The target was a cupin domain-containing protein from Pseudomonadota.

Target sequence: MSSVAVNLRQALDTIPDDQPFSLLGHHRCDEESMVGVITIHNTRPDGCWERHPRGDELLVILDGRMTMRVRQPDGALLAHELAPGHALLIPRGLPHTATLHTPSIKVLFVTPRYGTEEWVEPVPAG

Starting nanobody, numbered sequentially along the chain: EVQLVESGGGLVQPGGSLRLSCAASGFPLSTYGMSWVRQAPGKGLEWIGRIRITGLTIYNPSLESLVTISRDNSKNTLYLQMNSLRAEDTATYYCARSAEGGSDDGLDFDYWGQGTTVTVSS

Predicted starting complex, target first:
Amino acid sequence: MSSVAVNLRQALDTIPDDQPFSLLGHHRCDEESMVGVITIHNTRPDGCWERHPRGDELLVILDGRMTMRVRQPDGALLAHELAPGHALLIPRGLPHTATLHTPSIKVLFVTPRYGTEEWVEPVPAG
Amino acid sequence: EVQLVESGGGLVQPGGSLRLSCAASGFPLSTYGMSWVRQAPGKGLEWIGRIRITGLTIYNPSLESLVTISRDNSKNTLYLQMNSLRAEDTATYYCARSAEGGSDDGLDFDYWGQGTTVTVSS
């Protein structure tokens, strides 16, 4: 499954006439997920990667701007430009790394509680 | 050279509180997951908790109500706050750096401190 970015307002504005909702995706987790909010400050170098083998991740940008790069199952690197009101669904196990464009970002997260893997790796040019 | 140096251990009475420090050098603390681990005399290693690169903390469920992990990136220092200490919390406490790609609830660490000893006794 690929990662998906959604403009939430646009999703609401384009709901088909014959149904009251737009399904953005599913969140699966082997154990519990943490649901919370965090402010992440732009104080670290690019190339801090993580992945969540034990569950899917949902992020909703509440403030700030960022690019989230997600390595897809086929190996391609997909860049998502995110601003307030955007949601990002990251399927389990997909490596991802953020580049912040503002001094901080504020994010609602739904993230697997355990099993996260982190590492440092240069961000591919492009 | 990567170094981790724990401090702040000592003798404390049951019910007391203690804050341990881990001074890191040779790398920015903000670029690695960092954990606290303890070993009681004659026992195996017990993982206490981890702070992820993002600043998000996770804990061993059996200790979650008793401990808080924090960091000060400007001082390159990791902290462990322990409250309501009991005799069973007597142990050597280590800070450890996660090996790249290791699971954050595992014991895959590439660098360890020398440890600081906490004794909880009347």

All structures and effects on binding were computed, not measured, and reflect how a structure prediction model judged each interface.

## Trial 1: Gly101

Changing binder Gly101 to Pro was expected to reduce affinity sharply. In the parent, this CDR3 glycine made a backbone-to-backbone hydrogen bond with target Glu118, whereas the variant could not be placed reliably. Proline lacks an amide hydrogen and restricts the backbone, and either property could have disrupted that pairing.

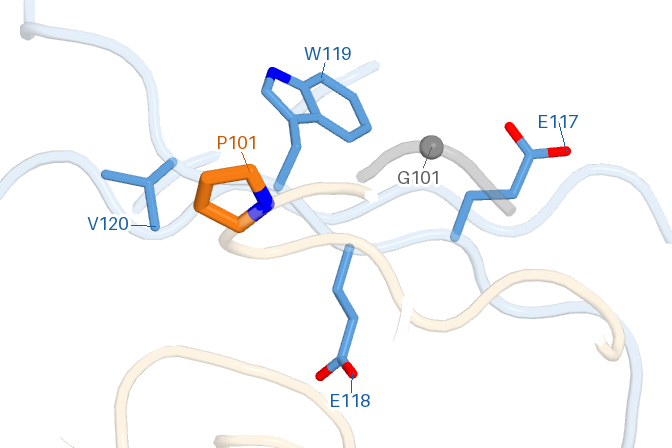
Gly101 to Pro, overlaid on the parent's pose, with the old residue gray, the new one orange and target Glu117 to Val120 blue. Dashes in these pictures mark polar contacts in a single prediction; a bond that most other predictions lack is treated as absent in the text.

## Trial 2: Asp104

With Asp104 to His in CDR3, predicted binding was reduced. The aspartate had lain against target Gly115 and Thr116 and hydrogen-bonded to their backbone. The variant's pose was uncertain, but a compact carboxylate probably suited this loop better than a bulkier ring.

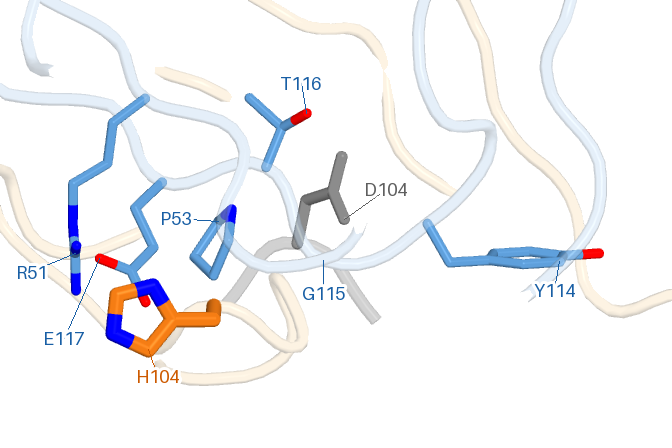
Asp104 to His, overlaid on the parent's pose near target Tyr114, Gly115 and Thr116.

## Trial 3: Arg52 and Gly102

Arg52 to Phe, combined with Gly102 to Ser, left predicted binding essentially unchanged, and the parent was retained. Phenylalanine preserved this CDR2 position's packing against target Thr116 and Glu118 but lost the hydrogen bonds to Thr116 and the backbone of Pro112 and Arg113. Binder residue 102 remained peripheral. Elsewhere, binder Glu64 lost its salt bridge to target Arg113, while new backbone hydrogen bonds from binder Gly33 and Tyr59 may have compensated.

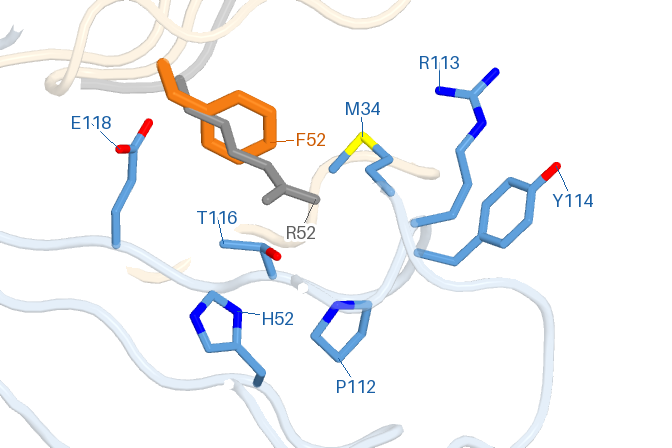
Arg52 to Phe beside target Pro112, Arg113, Thr116 and Glu118.

## Trial 4: Arg52

Arg52 to Tyr was computed to be unfavorable. No dependable pose emerged to show what replaced the arginine's hydrogen bonds to the target loop. Their loss alone would be an incomplete explanation, since the phenylalanine variant had also lacked them.

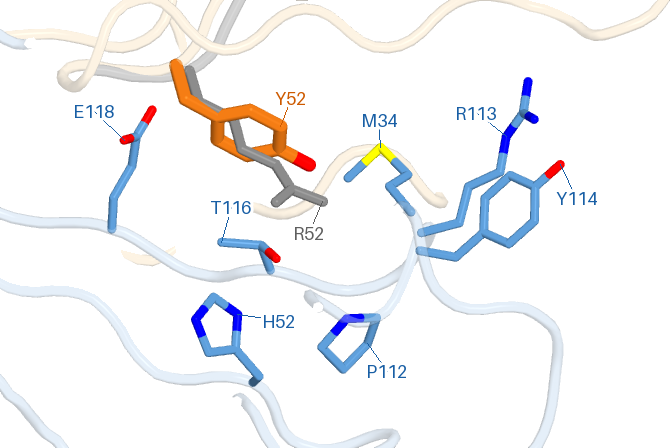
Arg52 to Tyr with target Pro112, Arg113, Thr116 and Glu118.

## Trial 5: Glu100 and Gly102

Together, Glu100 to Pro and Gly102 to Ala were expected to enhance affinity, and both were carried forward. Glu100 had packed against target Trp119, which the proline only grazed in this model. Ala102 stayed marginal, and the backbone of binder Gly33 gained a hydrogen bond to target Glu118. The pair may have stiffened CDR3 or eased repulsion near the target's acidic strand, but neither edit could be credited alone.

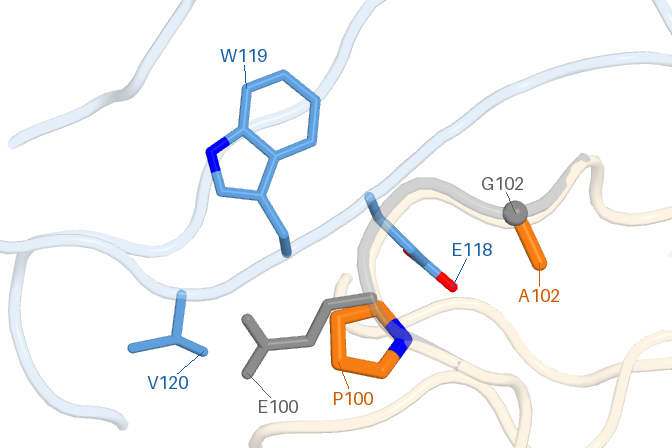
Glu100 to Pro and Gly102 to Ala near target Glu118, Trp119 and Val120.

## Trial 6: Ile53 and Ser103

Pairing Ile53 to Glu with Ser103 to Asn greatly reduced predicted binding. Binder Ile53 had nestled against target Arg44, Cys48 and Glu118, while Ser103 made only glancing contact. A carboxylate beside Glu118 was a plausible liability, although the paired edits and an unreliable pose left the cause open.

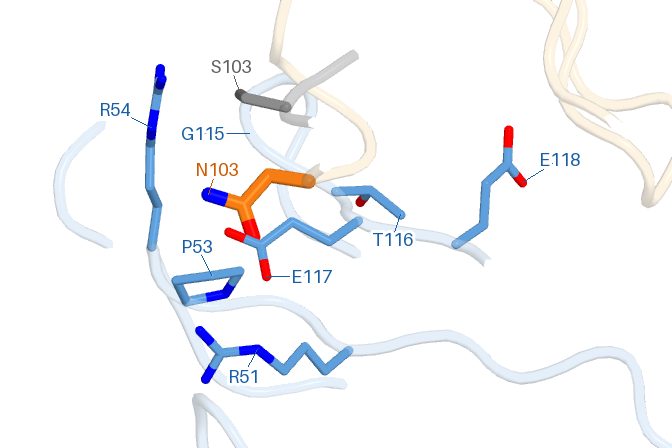
Ser103 to Asn, overlaid on the parent's pose near target Arg54, Gly115, Thr116 and Glu117.

## Trial 7: Ser98

Ser98 to Ala was computed to be favorable and became part of the parent. Neither residue, at the base of CDR3, made lasting contact with the target. Binder Pro61 recovered the packing against target Tyr114 seen in the starting design, so the effect may have been indirect, perhaps through the seating of the loop.

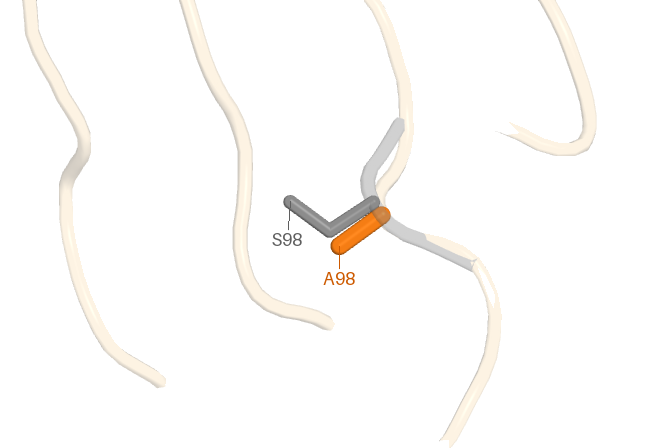
Ser98 to Ala, with no target residue near enough to be drawn.

## Trial 8: Ile58

For Ile58 to Arg in CDR2, a large loss of affinity was predicted. The isoleucine had rested against target Met34, Arg113 and Tyr114, and the variant had no well-defined placement. Arginine probably spoiled a largely nonpolar contact while bringing positive charge close to target Arg113.

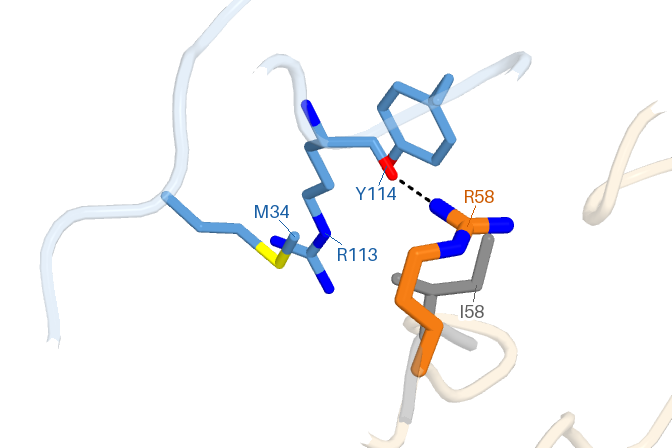
Ile58 to Arg beside target Met34, Arg113 and Tyr114.

## Trial 9: Arg52

Arg52 to Tyr, now made in the updated parent, was computed to be strongly unfavorable. The ring still packed against target Thr116 and Glu118 but made none of the arginine's hydrogen bonds. Nearby contacts shifted: binder Tyr59 switched its backbone bond from target Tyr114 to Arg113, and binder Ser103 lost its bond to target Arg54. A new salt bridge between binder Arg50 and target Glu118 apparently did not offset the disturbance.

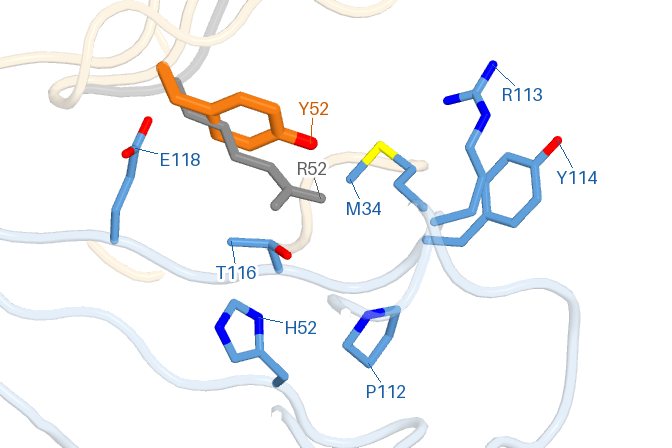
Arg52 to Tyr among target Pro112, Arg113, Tyr114, Thr116 and Glu118.

## Trial 10: Leu29 and Ala99

With Leu29 to Ile in CDR1 and Ala99 to Lys in CDR3, predicted binding was improved, and both edits were kept. Neither position engaged the target steadily before or after, and binder Gly33 lost its backbone bond to target Glu118. The contacts did not explain the gain.

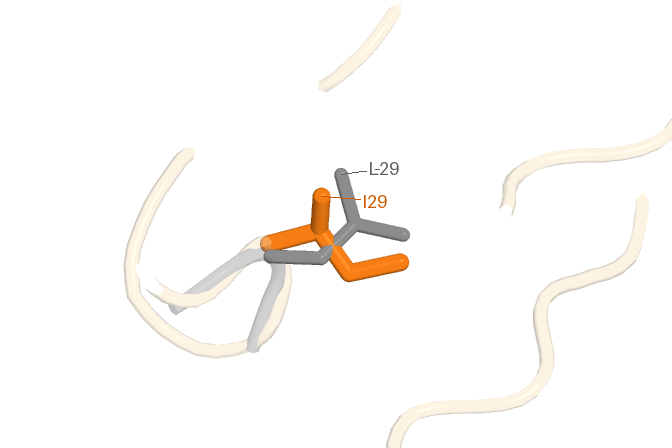
Leu29 to Ile, with no target residue close enough to appear.

## Trial 11: Gly33 and Ile51

Gly33 to Tyr together with Ile51 to Arg was expected to reduce affinity severely. Both original binder residues had only brushed target Glu118, and the variant's position on the target was uncertain. The larger side chains may have crowded CDR1 and CDR2.

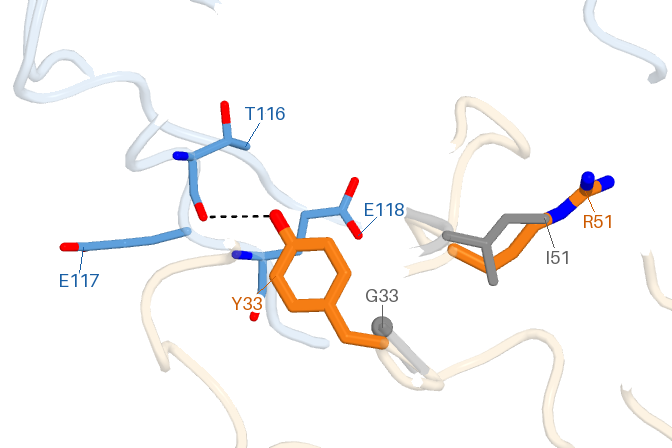
Gly33 to Tyr and Ile51 to Arg near target Thr116, Glu117 and Glu118.

## Trial 12: Ile51

The single edit Ile51 to Lys lowered predicted binding. Only a faint contact with target Glu118 disappeared. Because this position usually faces a nanobody's core, a charged side chain may have unsettled the support beneath CDR2.

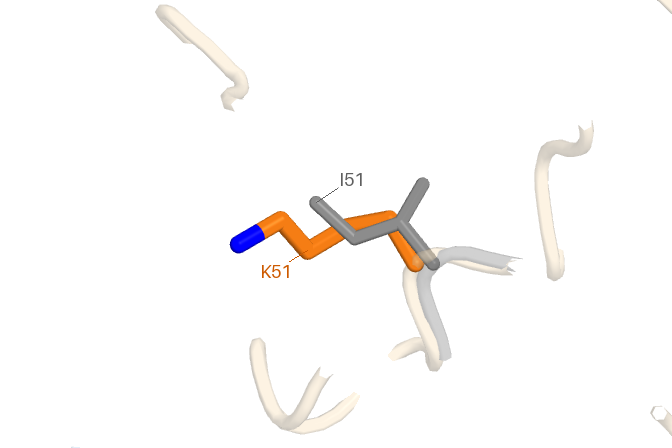
Ile51 to Lys, with no target residue within drawing distance.

## Trial 13: Arg52 and Ile53

Shortening Arg52 to Ser and Ile53 to Ala was computed to be highly unfavorable. Serine lost the arginine's hydrogen bonds and packing, merely skimming target Glu118. Alanine kept the backbone bond to Glu118 but no longer packed against it or target Arg44 and Cys48. New contacts from binder Ser30 and Gly33 seemed insufficient to replace the two side chains.

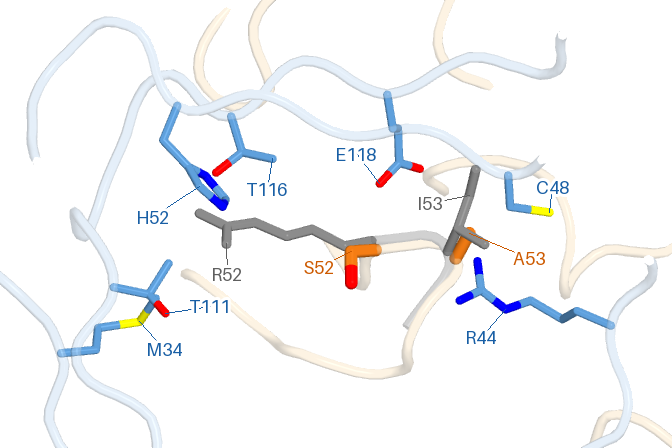
Arg52 to Ser and Ile53 to Ala with target Arg44, Cys48, Thr116 and Glu118.

## Trial 14: Thr54 and Asp105

When binder Thr54 was changed to Ser and Asp105 to Glu, predicted binding was reduced. Ser54 stayed at the fringe, and Glu105 preserved both the salt bridge to target Arg54 and the packing against Tyr114. However, binder Ser103 lost its hydrogen bond to target Arg54, and binder Ile58 its contact with target Arg113. The pair may thus have disturbed the fit of neighboring residues.

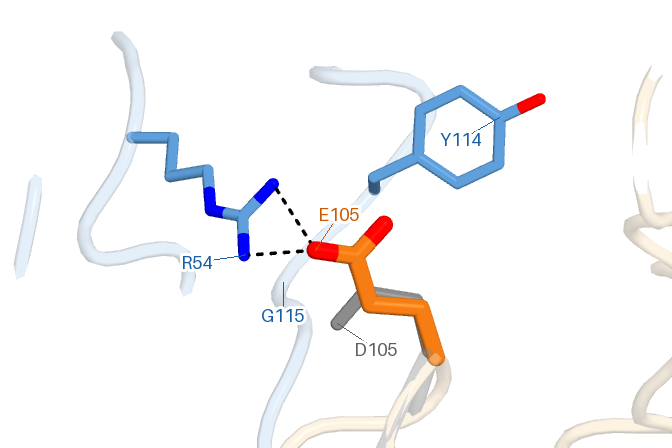
Asp105 to Glu beside target Arg54, Tyr114 and Gly115.

## Trial 15: Ala102

Ala102 to Lys was computed to be about neutral and was not adopted. Like alanine, lysine made only light contact with target Thr116 and Glu117, suggesting that its long side chain could extend into solvent.

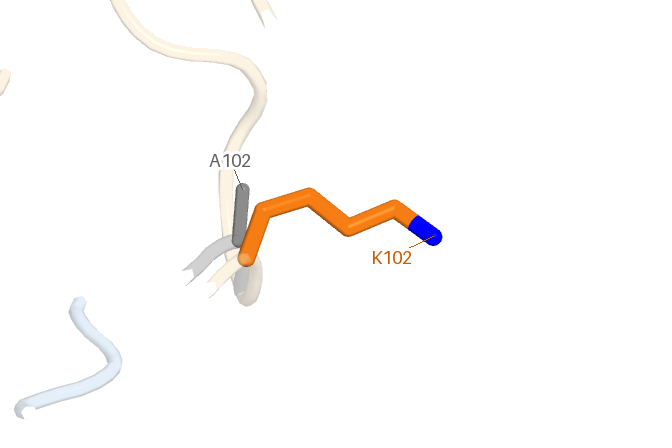
Ala102 to Lys, with no target residue close enough to be shown.

## Trial 16: Pro100 and Ala102

Pro100 to Lys, combined with Ala102 to Gly, was expected to reduce affinity. In this parent Pro100 packed against target Trp119; lysine did likewise and added a salt bridge to target Glu121. Gly102 remained peripheral. Greater CDR3 flexibility, or a new approach of binder Arg71 to the like-charged target Arg44, may have outweighed the added ion pair.

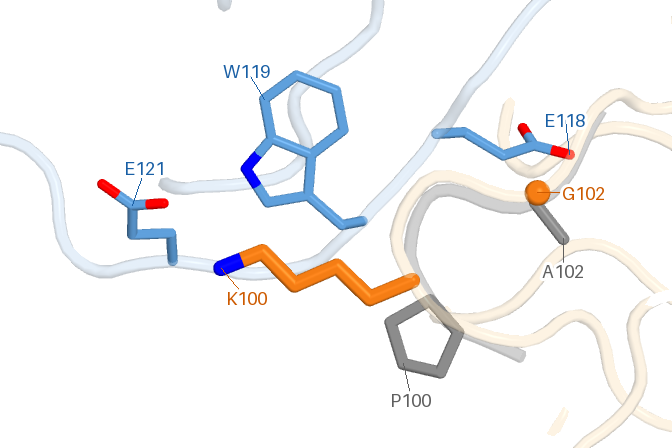
Pro100 to Lys and Ala102 to Gly near target Glu118, Trp119 and Glu121.

## Trial 17: Ile53

Ile53 to Tyr weakened predicted binding. Tyrosine retained the isoleucine's contacts, added packing against target Trp49, and hydrogen-bonded to the backbone of target Cys48, Trp49 and Glu50. These contacts did not account for the decline, though accommodating a larger, more polar side chain may have carried a cost.

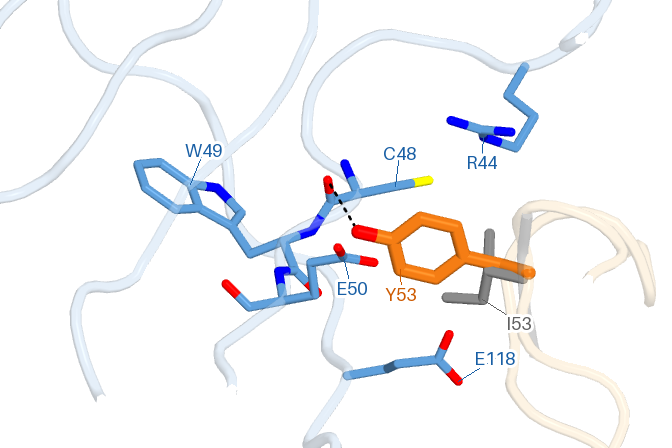
Ile53 to Tyr among target Arg44, Cys48, Trp49, Glu50 and Glu118.

## The final design

The best design was that of trial 10, which carried Leu29 to Ile, Ser98 to Ala, Ala99 to Lys, Glu100 to Pro and Gly102 to Ala. Its predicted binding was greatly improved over the start, and its interface was modelled with confidence.

Final sequence: EVQLVESGGGLVQPGGSLRLSCAASGFPISTYGMSWVRQAPGKGLEWIGRIRITGLTIYNPSLESLVTISRDNSKNTLYLQMNSLRAEDTATYYCARAKPGASDDGLDFDYWGQGTTVTVSS

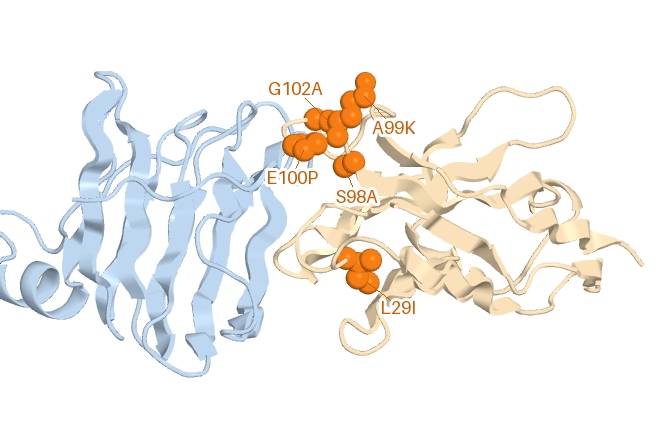
The final complex, with the target pale blue, the binder pale orange and side chains differing from the start as orange spheres.

The predictions favored a binder that gripped the target from Pro112 to Trp119 with both CDR2 and CDR3. In CDR2, they preferred arginine at 52 for hydrogen bonding and packing, although phenylalanine was tolerated alongside Ser102. Aliphatic side chains suited the adjoining surfaces: binder Ile53 against target Arg44 and Cys48, Ile58 against target Met34 and Tyr114, and the unvaried Leu56 against target Met34 and Phe109.

In CDR3, the predictions favored glycine at 101 for backbone pairing with target Glu118, aspartate at 104 for the backbone of target Gly115 and Thr116, and Ser103 and Asp105 facing target Arg54. They also favored binder residues with little direct contact: Ala98, Pro100 paired with Ala102, and Ile29 paired with Lys99. They disfavored proline at 101, histidine at 104, tyrosine at 52 or 53, shortening 52 and 53 together, and positive charge at 51 or 58.